The target is the phage gp6-like head-tail connector protein from Chloroflexota.

Target sequence: MANILTTAEAASVLRCTIDNEEMLRLLPQVDAYIKRATGRDWTADPVIAPEAKNAARMLLVLWFENPGMIASGIATLNHGLTAALVQLEAMALNYHTFEGLSGSGYISLPGVKRGDVVASVTGIIGLSGDQSASFETVISLDDHLKQVASDLSGKWFRAHIIPPGDL

Starting minibinder sequence: SSSIDIREEAFRRIARKLRELKRVLRRLRRYYGDPDNENYQLITHALEVAKPANPYAALLYIKRIIRKVLSN

A model of the two together, with the target as the first chain:
């Protein structure tokens, strides 16, 4: 499983070599902390969110420069890292990525409920821009999104889905 | 036709709510007053990143910032 930051990205921000032992040990710990703090596994996206990389860079620098902080079980967060984690937590509530199907049908999308408005669907791999017309406007089946267009296999999307109570 | 109207109305409603909550944030920031204050800085960051291009994510973010600030 890839980390939020590649070893090249991590080594660049720390100004160390890609085989630095402490950096390599910290990478999965940074991912685990961000997952717990935001409620979402940011490593699994087809394109890693730039906001997740930003939070990961800040946390990596913090722990690399303050190794005793992890050992004590206490993390001292600055206002920038706190804001970055709050941003990711908010994004986690409405960050739905998925691959298209080879034909029309229901795509698994855990957490969405019948009646939620599919406000937009944007292509992120293989297509770009607004692709909303290829999908239903209102969720018709819990935990699924209906693709109405044919053959979107190999293409990846991000959906913005709004519960009607939040309108 | 009606599906386009539903999506557009949802965006308009969320954008209006976002503008209203940003006004609340600006008032809260004035209350704290000091640019070195942690809550002042959290609000400033939120106002900078809460762009209208994705208003629902921005709305959720602002709601969480308000809760965080009020619990500090």

All structures and binding outcomes here are computed predictions, not measurements.

Problem: The starting design is the first template, the best design so far on which each mutant is built. Its K68, in helix 3, only grazes target T82. Does changing K to Q at position 68 disrupt association with the target?

Solution: Yes, predicted association is weaker, and the template stays. The mutant cannot be placed reliably. Losing the positive charge may matter, but so faint a contact explains little.

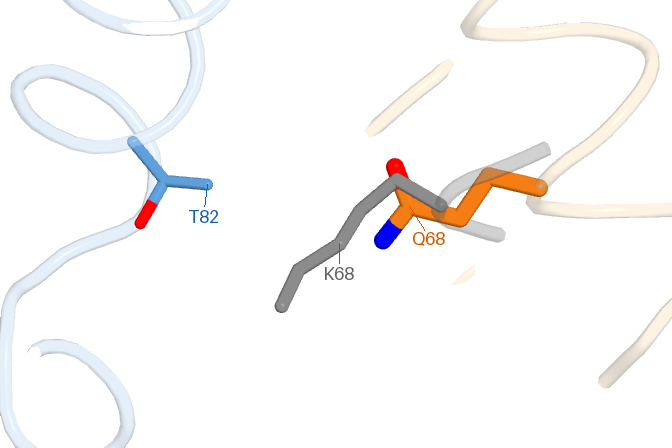
K to Q at position 68 near target T82, with the old side chain gray, the new one orange and target residues blue. The close-ups each come from a single predicted structure, whose polar contacts are dashed; some don't hold up in repeat predictions, and the text doesn't count them.

Problem: Binder R7, in helix 1, hydrogen-bonds to target T137 and the backbone of V118, S132 and F135, and rests against A119, S132 and T137. What is the expected effect of R to A at position 7?

Solution: It is expected to diminish binding, so R7 stays. No dependable pose emerges, probably because alanine has neither arginine's reach nor its side-chain hydrogen-bond donors.

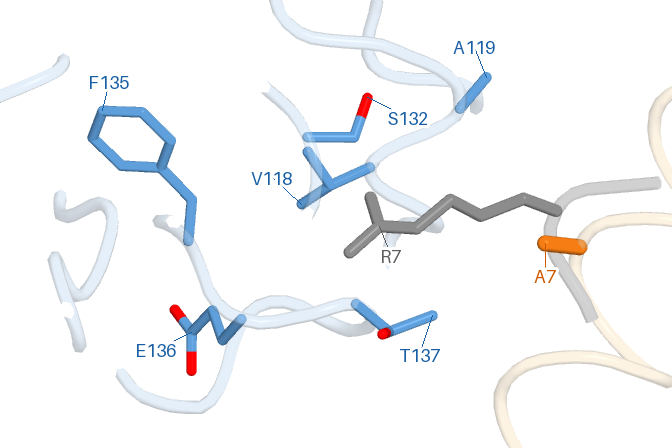
R to A at position 7, overlaid on the template's pose, with target V118, A119, S132, F135 and T137.

Problem: Binder L59, in helix 3, has no consistent target contact. Does L to F at position 59 leave binding intact?

Solution: Yes, and predicted binding improves, making this the template. F59 lies against target D166, while binder N54 stops packing against target H160. The larger ring may span a gap that leucine cannot.

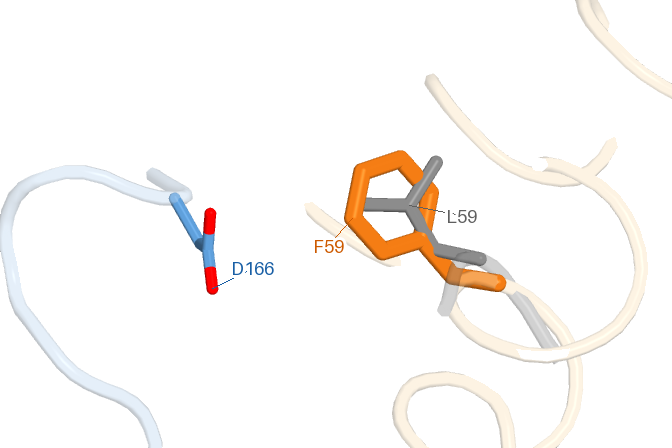
L to F at position 59, with target D166.

Problem: Binder K63, in helix 3, just brushes target D166. Does K to R at position 63 compromise binding?

Solution: No, modelled binding is about the same, and the template keeps K63. Arginine forms a salt bridge with D166, and binder K17 gains contact with target L167. Either positive side chain seems to suit this acidic neighbor.

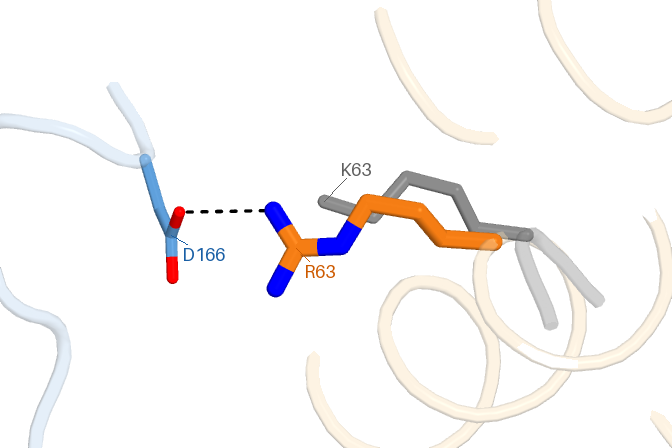
K to R at position 63, with target D166.

Problem: Binder S3, in helix 1, sits against target T137. Briefly: S to E at position 3 and binding?

Solution: Predicted binding is greatly impaired, so S3 stays. The mutant has no convincing pose; a longer, charged side chain may not fit where little serine does.

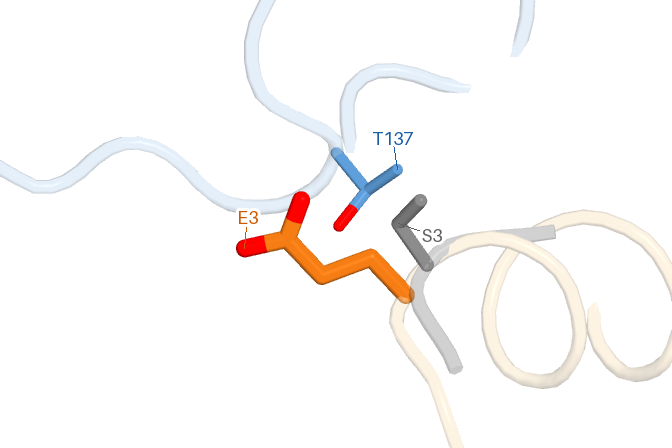
S to E at position 3, with target T137.

Problem: Binder P52, at the end of helix 2, makes no lasting target contact. Should I worry that P to Y at position 52 might wreck binding?

Solution: No, it is predicted to enhance binding, and this becomes the template. The binder shifts, bringing its Y52, E48 and V49 against target H79. Binder Q41 stops packing there, and R7 loses its hydrogen bonds to target F135 and T137. Tyrosine's ring plausibly suits the histidine, though removing rigid proline may also help.

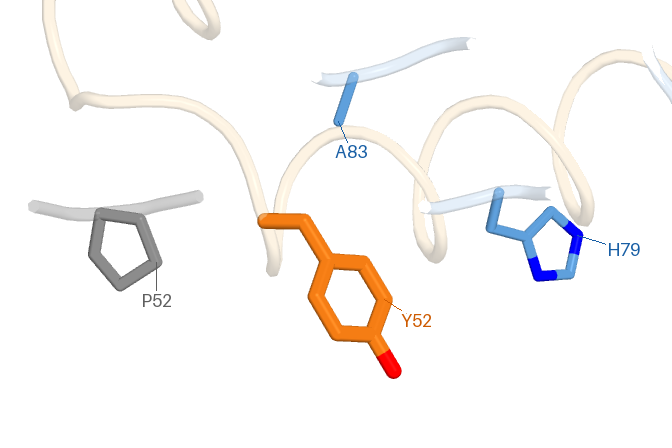
P to Y at position 52, with the old binder overlaid on the new pose beside target H79 and A83.

Problem: Binder Y61, in helix 3, leans on target V86. Does Y to W at position 61 disrupt association?

Solution: Yes, computed association weakens, so Y61 stays. Tryptophan reaches target T82 as well as V86, and binder R7 gains a hydrogen bond to the backbone of target E136. These added contacts do not explain the decline.

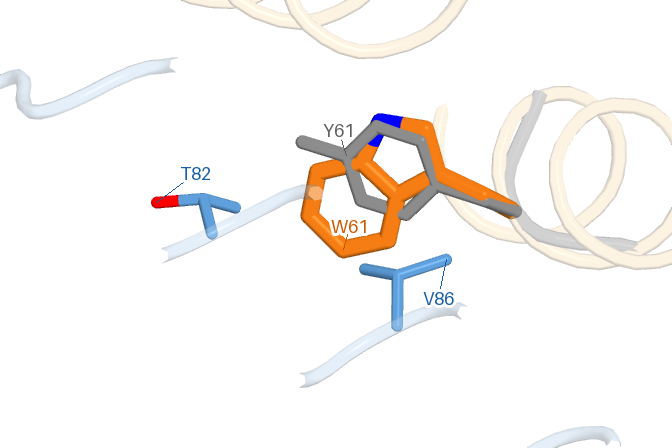
Y to W at position 61, with target T82 and V86.

Problem: Binder V49, in helix 2, nestles among target H79, T82 and A83. What should we expect from V to R at position 49?

Solution: Binding is expected to diminish sharply, and V49 is kept. No reliable arrangement is found. Long, charged arginine probably cannot fit a site that suits compact, nonpolar valine.

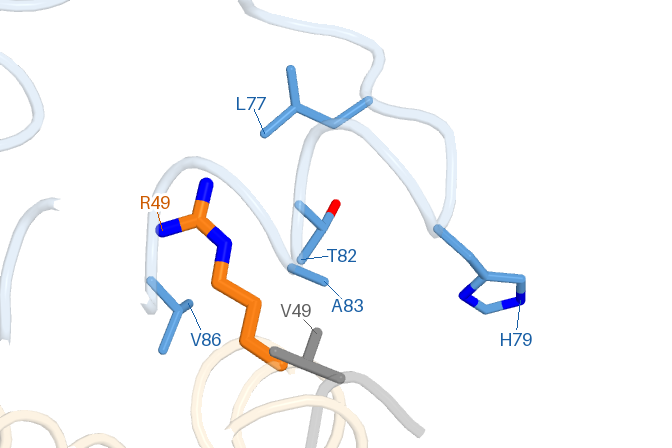
V to R at position 49, with target L77, H79, T82, A83 and V86.

Problem: Binder Y56, in helix 3, hydrogen-bonds to target N94 and D166 and presses against both, plus H160 and I162. Does Y to I at position 56 leave binding intact?

Solution: No, it severely impairs predicted binding, so Y56 stays. The mutant's placement is uncertain. Isoleucine lacks both the broad ring and the hydroxyl, which likely serve this partly polar patch together.

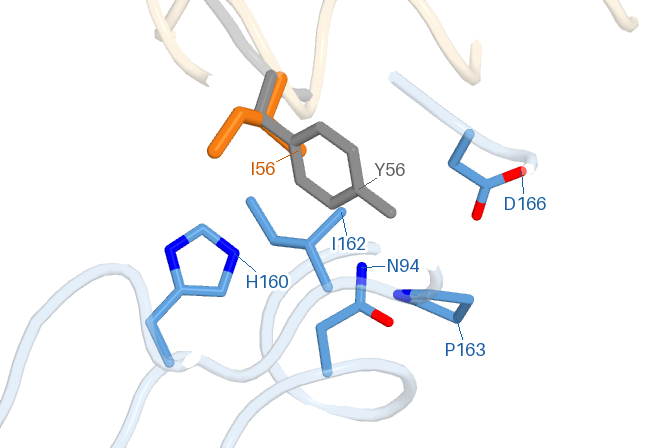
Y to I at position 56, with target N94, H160, I162, P163 and D166.

Problem: Binder N54, in the loop between helices 2 and 3, touches target Q87 and hydrogen-bonds to it through backbone and side chain. Can you tell me if N to D at position 54 compromises binding?

Solution: It doesn't; predicted binding strengthens, and D54 joins the template. The contacts are unchanged and leave the gain unexplained, though charged aspartate may accept a stronger hydrogen bond from glutamine.

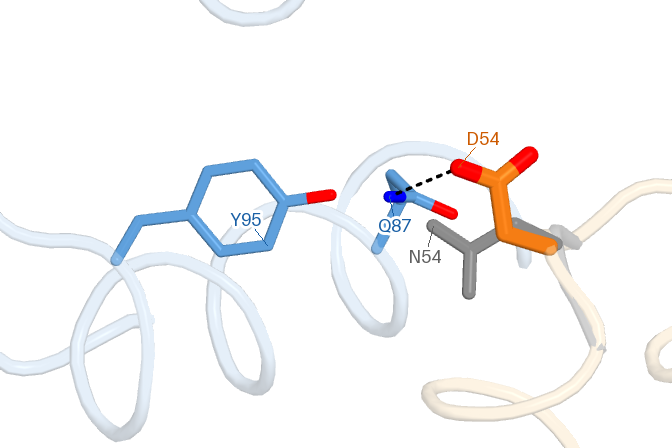
N to D at position 54, with target Q87 and Y95.

Problem: Binder I6, in helix 1, lightly touches target V117, T137 and V138. In short: I to W at position 6 and binding?

Solution: It impairs modelled binding, so I6 stays. Tryptophan only skims T137, and binder F11 loses its packing against target A119. The bulky ring may unsettle how helix 1 sits.

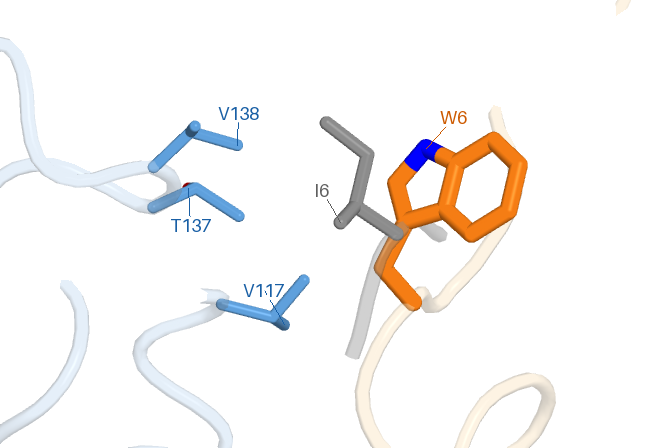
I to W at position 6, with target V117, T137 and V138.

Problem: Binder F11, in helix 1, rests on target A119. I'm worried F to K at position 11 might wreck binding. Should I be?

Solution: No, predicted binding hardly moves, and the template keeps F11. Lysine only grazes A119, while binder R7 regains its hydrogen bond to the backbone of target F135. The ring appears dispensable, or the regained bond offsets its loss.

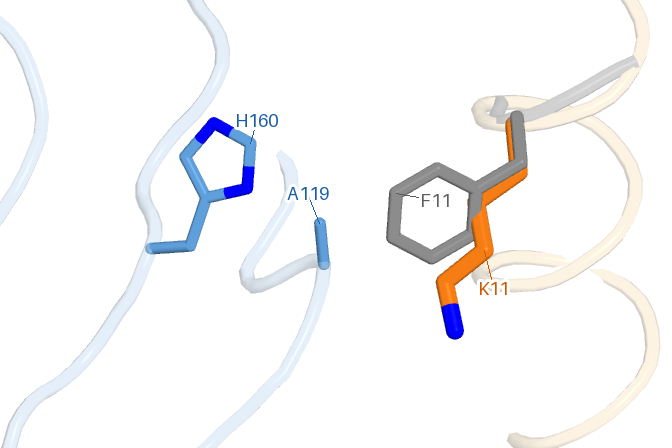
F to K at position 11, with target A119 and H160.

Problem: Binder I14, in helix 1, lies against target L167. Does I to V at position 14 disrupt association?

Solution: No, computed association is essentially unaffected, and the template stands. Valine makes only faint contact with target I162 and L167, suggesting that a slightly smaller nonpolar side chain suffices.

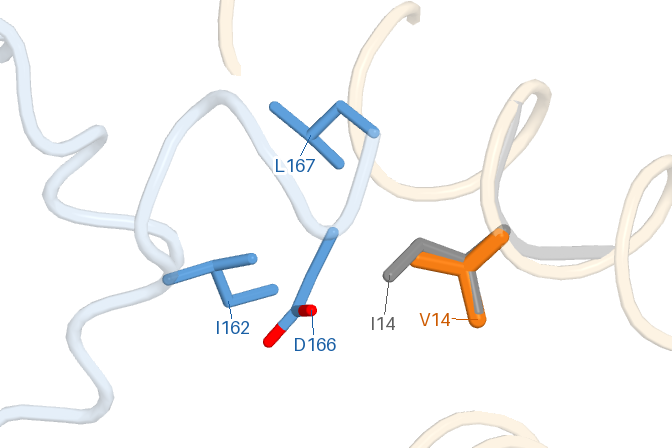
I to V at position 14, with target I162, D166 and L167.

Problem: With binder I14 still against target L167, what is the expected effect of I to W at position 14?

Solution: It is expected to diminish binding greatly, so I14 remains. No trustworthy pose results. Since valine is tolerated, tryptophan's bulk is the likely trouble.

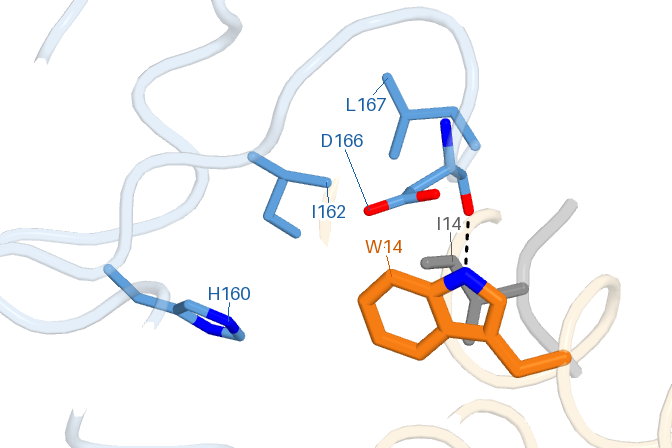
I to W at position 14, with target H160, I162, D166 and L167.

Problem: Binder A53, in the loop after helix 2, scarcely reaches target A83, V86 and Q87. Does A to L at position 53 leave binding intact?

Solution: Yes, and it improves predicted binding, so L53 enters the template. Leucine settles against all three, and binder Y52 gains contact with target A83. The longer nonpolar side chain probably fills space that alanine leaves empty.

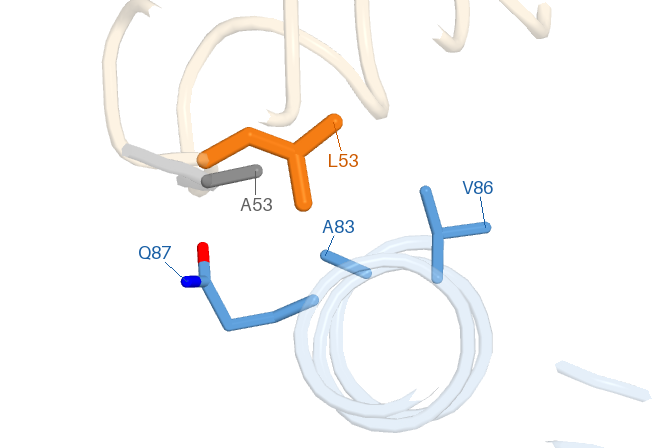
A to L at position 53, with target A83, V86 and Q87.

Problem: Binder loop residue D54 rests against target Q87 and hydrogen-bonds to it. Does the reverse change, D to N at position 54, compromise binding?

Solution: Yes, predicted binding is compromised, and D54 stays. Asparagine keeps the hydrogen bonds but loses the packing, as do binder A57 against target Q87 and binder I6 against target T137. This again suggests that the negative charge helps.

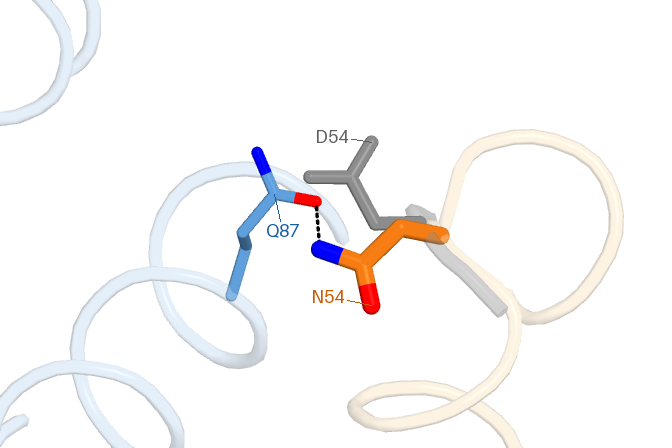
D to N at position 54, with target Q87.

Overall best design: SSSIDIREEAFRRIARKLRELKRVLRRLRRYYGDPDNENYQLITHALEVAKYLDPYAAFLYIKRIIRKVLSN

It carries L to F at position 59, P to Y at position 52, N to D at position 54 and A to L at position 53. It is predicted to bind far better than the start, with a confidently modelled interface.

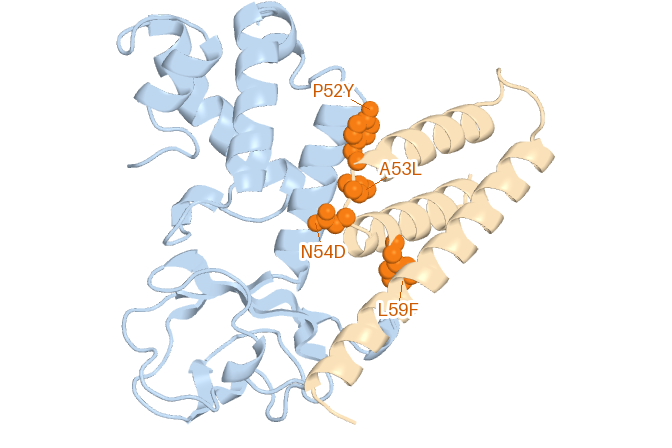
The final complex, with the target pale blue, the binder pale orange and side chains that differ from the start as orange spheres.

What does this target want from a binder? Along the target helix from H79 to Q87, the predictions favor compact V49, aromatic Y52, nonpolar L53 and acidic D54, with tyrosine over tryptophan at 61 and lysine over glutamine at 68. Around target D166, they favor the ring and hydroxyl of Y56 and the ring of F59, and accept lysine or arginine at 63. Binder R64 forms a modelled salt bridge with target E89, but its importance is untested.

In binder helix 1, the predictions favor R7 for hydrogen bonds to the target backbone, small serine at 3 and modest nonpolar side chains at 6 and 14, while position 11 tolerates lysine. They argue most strongly against glutamate at 3, tryptophan at 14, arginine at 49 and isoleucine at 56.